The target is a GNAT family N-acetyltransferase from Alteromonadales.

Target sequence: MNDYLLKENILDSQAVIRLRSSVGWDSLSEPTLTKALANSIFFASIWHQGQAVAMGRIVGDGHQYFYLQDMIVDPAYQKLGLCQRITEHLVSQVKSIAEPGAFFGLMAAANVAGVYQKYGFVERPAHMPGMVMPIT

Starting minibinder sequence: QRPADELAARRELRRFLVRFLKTGDIEAMEREFDALEKKFRAEGLSEAFMRAVRQGRKDALEVLRAR

The two are predicted to dock like this:
């Protein structure tokens, strides 16, 4: 655990691509991810032996709407509490600038929703679903 | 300083760090960090923000030197 230090603002597109690939996700192009990282509100990573092994990213307008995206822990490094450390840090960052009434959301995988409930996230009611459109 | 006033400076720091991690040019990064830190100090940003700038500098160097 002490060898896994959280770093603010330390990511590049290659680290994002590798982490997304480690959990079976596709990535947009390297130039697009570089722009996406630069336009994020916050992001954090945990590095081990020169490689990013966990990350989380906050996107939005920095005022009213905030979303946690790319919350990823490399499968080889799971069960070390890294997701909780990044989530706690990023939630603290959002709370440091968000006014009461601001929106803070995420799309949880089914098996990890409980992780986020500890921080005050609540599941939306079934009749008011979150929605996604794949861009093709 | 209000946290919202520092949001633009935080974005500038992130853009700077993303660019330098992509290029990996440590000598250029160190020169440009010196200039960036001077700029932020002249703007009167909080001590907490300046600690984050110095930590980001240290962390970026650690990552680049490990490559």

All structures and binding effects described here were computed rather than measured, and they may be mistaken.

## Step 1: R10L

R10L, in the binder's first helix, left predicted binding essentially unchanged. The arginine had packed against target F42 and the leucine did the same, while binder L21 picked up a contact with target D12. In this pose, a hydrocarbon side chain apparently served as well as a charged one. The starting design remained the baseline.

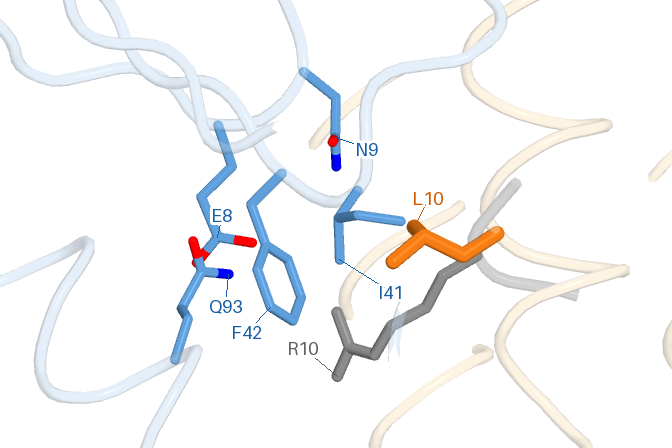
R10L near target N9, F42 and Q93, with the old side chain in gray, the new one in orange and target residues in blue. These views use one predicted model apiece and draw its polar contacts as dashes; the discussion ignores those that don't recur across predictions.

## Step 2: E62I+V63E

With E62I+V63E, in the binder's third helix, the design came out far behind in the prediction. E62 had formed a salt bridge with target K7, and V63 had packed against target K7 and W47. The variant could not be placed reliably on the target, so its contacts are unknown. Losing a charge partner for the lysine and putting a carboxylate against a tryptophan could both be costly, but this step did not separate them. Neither change was kept.

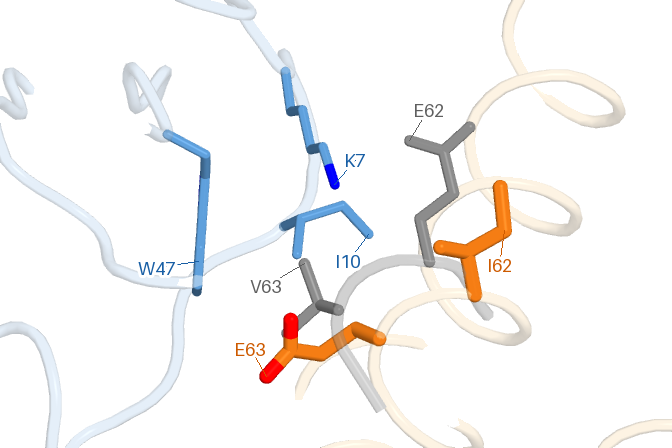
E62I+V63E beside target K7, I10 and W47.

## Step 3: D59E

D59E reduced predicted binding. The aspartate, also in the third helix, had packed against target K7 and I10 and made a salt bridge with that lysine. Glutamate has the same charge and is only one methylene longer, yet the model found no dependable pose for it. This suggests that reach mattered here as well as charge, and the baseline kept D59.

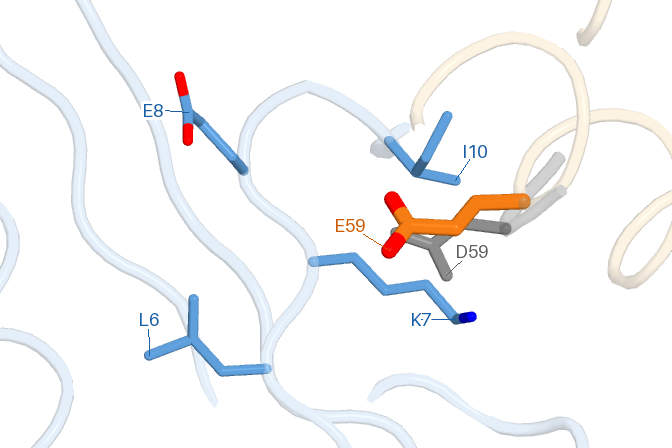
D59E with target K7, E8 and I10.

## Step 4: A52R

Predicted binding improved with A52R. The alanine, in the third helix, had only grazed target E8, whereas the arginine formed a salt bridge with it. A long, positive side chain probably helped by reaching an acid that alanine could not engage. Binder K22 lost its salt bridge with target E30, but the balance was still favorable, and A52R entered the baseline.

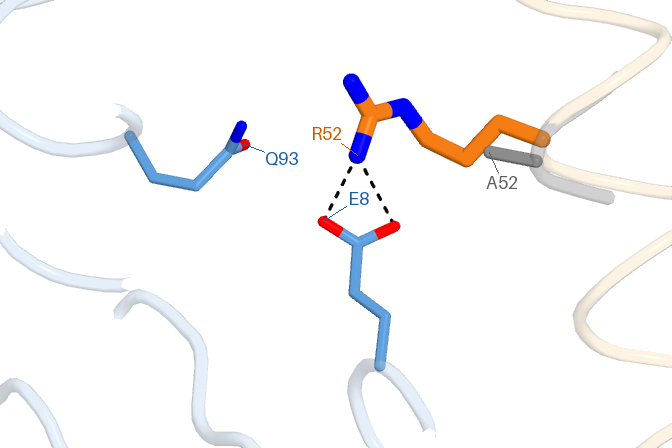
A52R with target E8 and Q93.

## Step 5: E62R

The E62R variant fell behind the baseline in the prediction. The glutamate's salt bridge with target K7 gave way to an arginine lying close to that same lysine. Turning an attraction into a repulsion is the likely explanation: arginine had suited the target's acidic E8, but the neighboring K7 called for the opposite charge. E62 stayed.

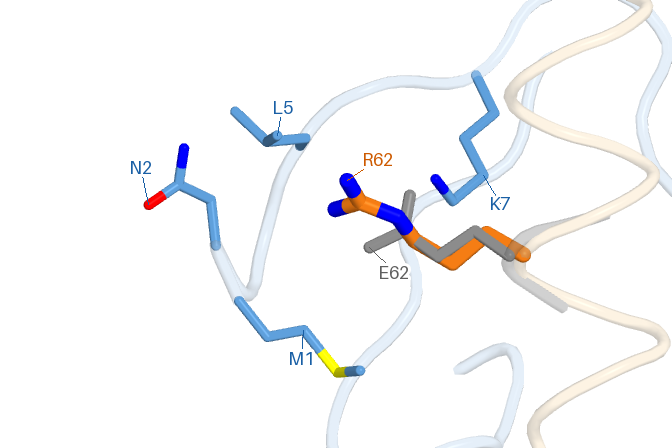
E62R near target M1, L5 and K7.

## Step 6: L17H+D59W

L17H+D59W sharply reduced predicted binding. L17, in the first helix, had rested against target I10, while D59 had touched both I10 and K7 and paired with the lysine's charge. No trustworthy pose emerged for the variant. Histidine is a more polar partner for isoleucine than leucine is, and tryptophan is bulky and cannot form a salt bridge, so either might have been responsible. Both were discarded.

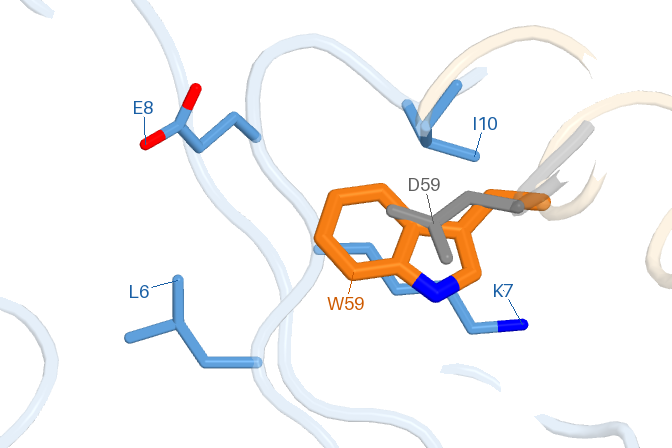
The D59W change with target K7, E8 and I10.

## Step 7: D59E

D59E, now on the baseline carrying A52R, came out far behind in the prediction. This time there was a pose to inspect: the glutamate still packed against target K7 and I10, but the salt bridge with K7 was gone. The extra methylene seems to have moved the carboxylate out of position, which would also fit step 3. Even a chemically conservative change can be expensive, and D59 was retained.

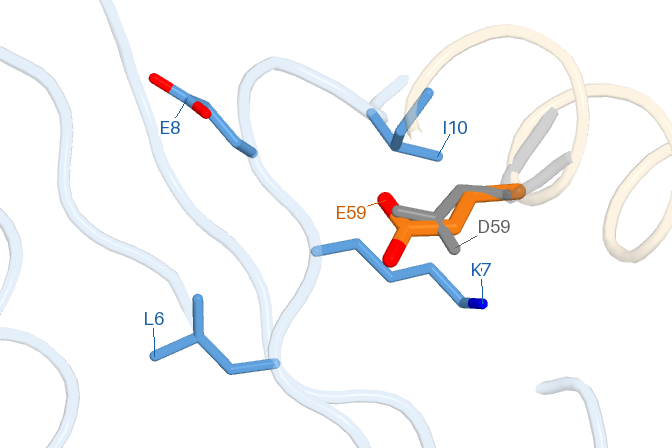
D59E alongside target L6, K7 and I10.

## Step 8: L21A

Predicted binding dropped with L21A, in the first helix. The leucine had packed against target I10 and L11, which are hydrophobic residues in a loop. Alanine reached neither and touched target D12 instead. A methyl group was presumably too small to cover this nonpolar patch, and the baseline kept its leucine.

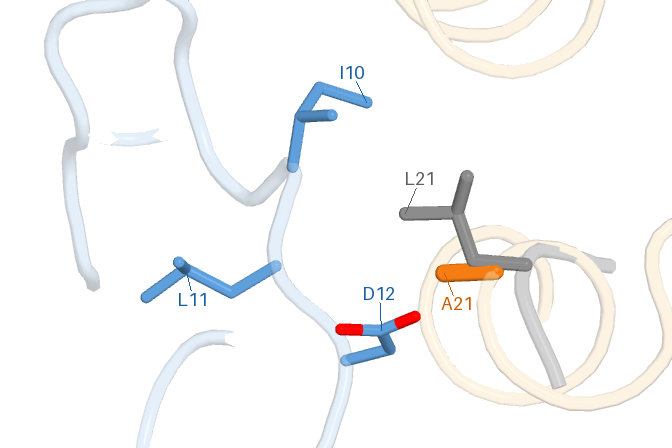
L21A with target I10, L11 and D12.

## Step 9: R2V

R2V, in the binder's N-terminal loop, came out ahead in the prediction. The arginine had made no consistent contact with the target. Valine packed against target S96, in a helix, and the two residues formed a hydrogen bond between their backbones. Binder Q1 and R15 also gained hydrogen bonds, to the backbones of target A98 and A38 respectively.

A backbone hydrogen bond does not use the valine side chain, so part of the benefit may have been indirect. A compact, branched residue could have helped the loop settle against the target. R2V joined A52R in the baseline.

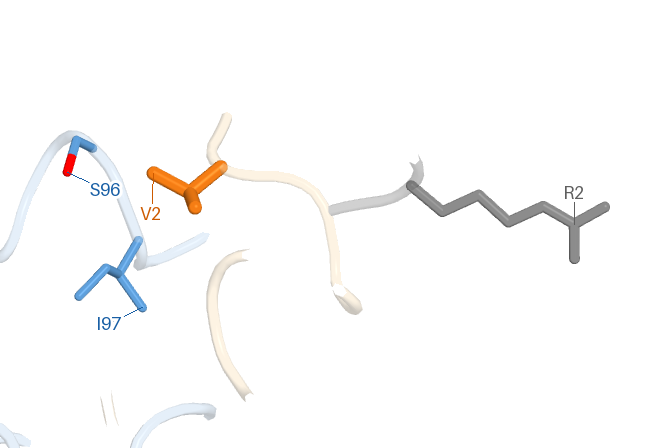
R2V beside target S96 and I97, with the old binder laid onto the new pose.

## Step 10: L17K

L17K lowered predicted binding. Lysine preserved the leucine's packing against target N9 and I10 and added a hydrogen bond to the backbone of target E8. Elsewhere, binder V18 gained a contact with target A38, and binder R14 lost its packing against target S40. The new hydrogen bond may not have repaid the cost of drawing a charged group out of water beside the hydrophobic I10. L17 remained in place.

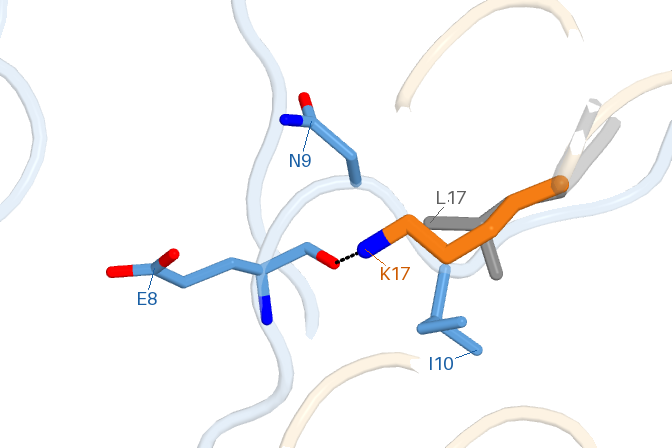
L17K with target E8, N9 and I10.

## Step 11: L21Y+D59H

The prediction put L21Y+D59H far behind the baseline. L21 had covered target I10 and L11, and D59 had supplied packing against target K7 and I10 along with its salt bridge to K7. The variant's pose was too uncertain to read. Tyrosine brought a larger ring and a hydroxyl to a nonpolar site, while histidine removed a negative charge, but their separate effects are unknown. The pair was dropped.

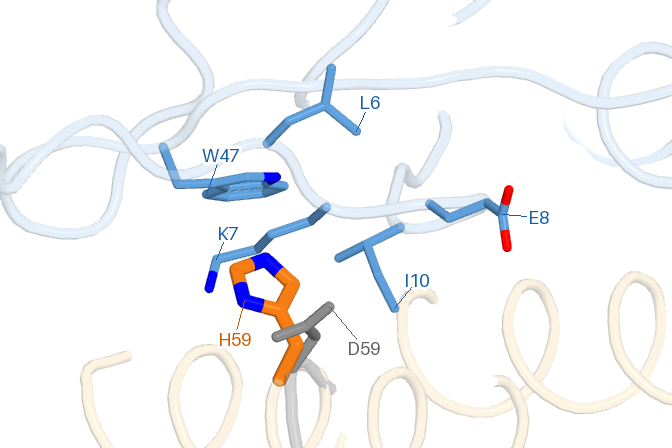
The D59H change near target K7, I10 and W47, with the variant laid onto the earlier design's pose.

## Step 12: R10M+L21A

R10M+L21A produced a large fall in predicted binding. In this baseline R10 only brushed target Q93 and S96, and methionine likewise just brushed Q93. As in step 8, A21 gave up target I10 and L11 for D12. Binder V2 and V18 gained packing against target I97 and A38, without rescuing the design. The lost leucine probably contributed, since L21A had been unfavorable alone, but the methionine's share could not be determined. Neither change was carried forward.

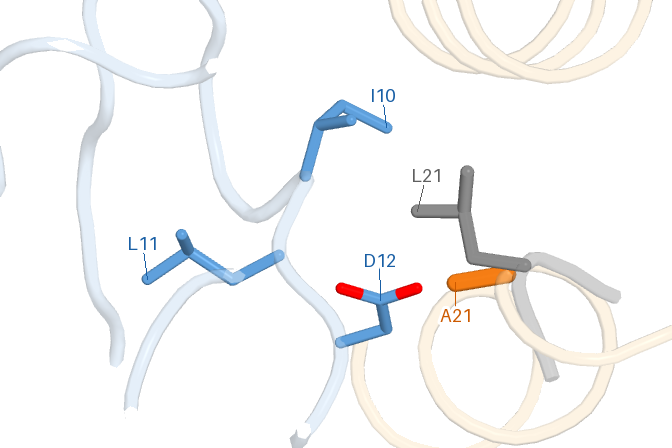
The L21A change beside target I10, L11 and D12.

## Step 13: L21F

With L21F, predicted binding was reduced. Phenylalanine kept the leucine's contacts with target I10 and L11 and extended to target D12 and W47, while binder V18 gained packing against target A38. The broader contact does not explain the loss. Since both alanine and phenylalanine fared worse, the site may prefer leucine's intermediate size and flexible, branched shape. The baseline was left as it was.

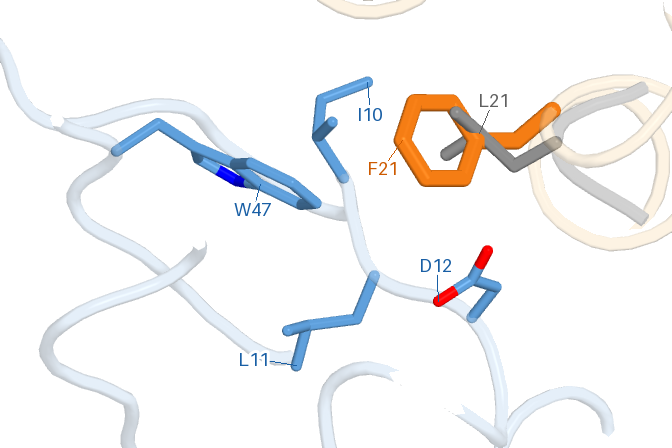
L21F among target I10, L11, D12 and W47.

## Step 14: Q1K+K22A

Q1K+K22A improved predicted binding. At the binder's N-terminus, glutamine's hydrogen bond to the backbone of target A98 disappeared, and lysine made only glancing contact with target S96 and E99. In the first helix, K22 and its alanine replacement both scarcely touched target T34. Binder V18 gained packing against target A38, but it had also done so in several unfavorable variants.

These contacts offer no clear reason for the gain. K1 might have felt a loose attraction to the acidic E99, though no salt bridge formed and neither change was tested alone. Both went into the baseline.

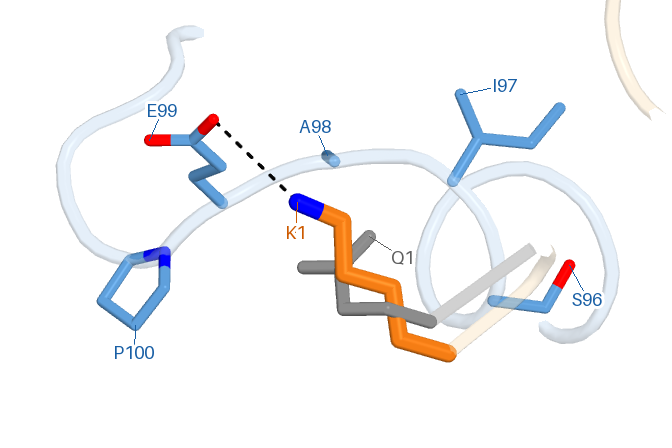
The Q1K change near target S96, A98 and E99.

## Step 15: R52K+A60L

R52K+A60L, both in the third helix, came out behind in the prediction. Lysine maintained the salt bridge with target E8, and leucine, like the alanine before it, hardly touched target I10. Binder L17 and L21 added contacts with target N9 and D12. Nothing in these contacts accounts for the decline. Lysine may pair less well than arginine here, or the bulkier leucine may disturb the binder's own packing. R52 and A60 were retained.

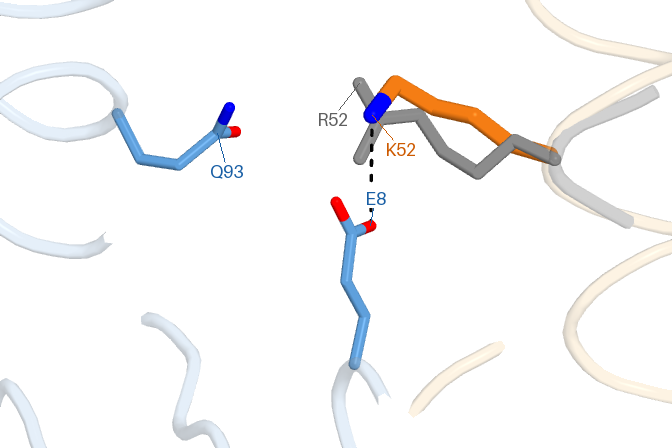
The R52K change with target E8 and Q93.

## Step 16: R15K

R15K made no appreciable difference to predicted binding. The arginine, in the first helix, had packed against target A38 and donated a hydrogen bond to target N39. Lysine kept the packing and lost the hydrogen bond, suggesting that this bond contributed little overall, perhaps because water could take its place. The baseline kept R15.

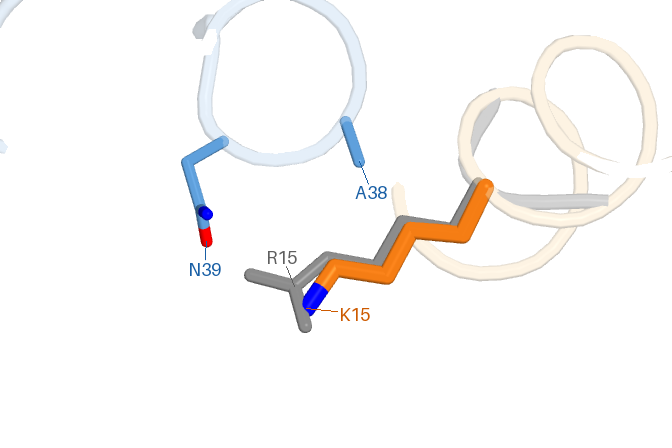
R15K beside target A38 and N39.

## Step 17: R10K

Predicted binding was reduced by R10K. In this baseline the arginine formed a hydrogen bond with target Q93, a residue that the shorter lysine only skimmed. Binder V63 also lost its packing against target I10. Arginine's reach and hydrogen-bonding geometry probably mattered more than its charge. Leucine had been tolerated in step 1, but R10 had then been packing against target F42, so the position's needs seem to have shifted with its contacts. R10K was not kept.

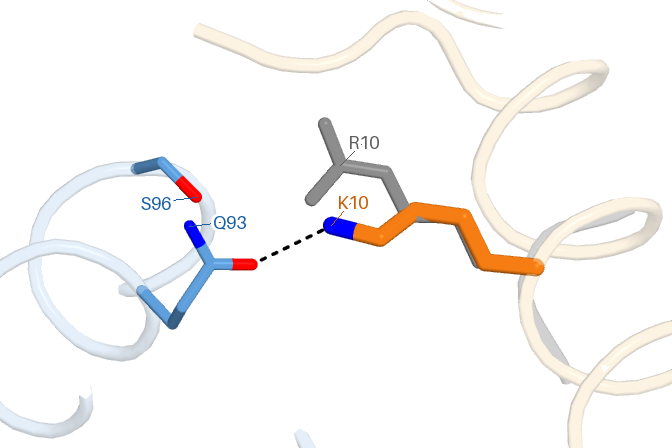
R10K with target Q93 and S96.

## The final design

The best design was the baseline set in step 14, carrying Q1K+R2V+K22A+A52R. It came out far ahead of the starting design in the prediction, and its interface was modelled with confidence.

Final sequence: KVPADELAARRELRRFLVRFLATGDIEAMEREFDALEKKFRAEGLSEAFMRRVRQGRKDALEVLRAR

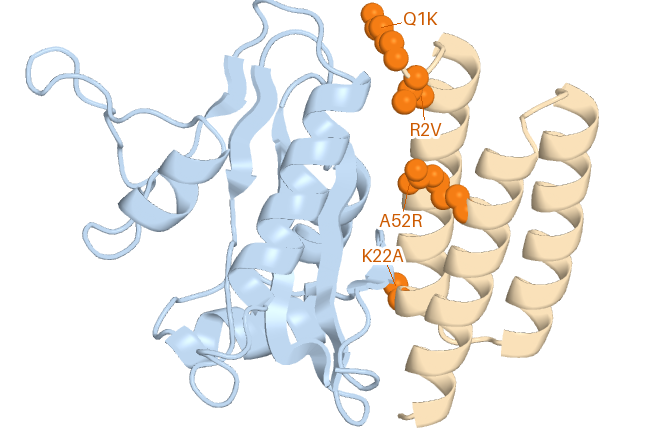
The whole final complex, with the target in pale blue, the binder in pale orange and side chains that differ from the start as orange spheres.

## What this target wants from a binder

The predictions favor matched charges along the target's K7 and E8. Target K7 is best met by aspartate at binder position 59 and glutamate at 62, and target E8 by arginine at 52. Beside these, the target's I10, L11 and W47 suit medium-sized aliphatic side chains: leucines at binder positions 17 and 21, and valine at 63, although that valine was never changed alone.

Near target Q93 and S96, the predictions favor arginine at binder position 10 and a compact valine at 2, with its backbone bonded to S96. Binder position 15 accepted either arginine or lysine, while K1 and A22 are supported only as a pair.

Binder R14 packed against target N9, S40, I41 and F43 and formed hydrogen bonds to the backbones of A38, S40 and I41. Binder L7 lay against target I97, binder V18 against target L37, A38 and F43, and binder R67 paired with target D12. These positions were never varied, so the case for keeping them rests on the modelled contacts alone.

In the binder, the predictions argue against lengthening D59, placing a positive charge at 62 or 17, shortening R10 to lysine, and exchanging L21 for either alanine or an aromatic ring. Additional contacts did not reliably improve predicted binding, which appeared to depend more on each side chain's charge, length and shape suiting its place.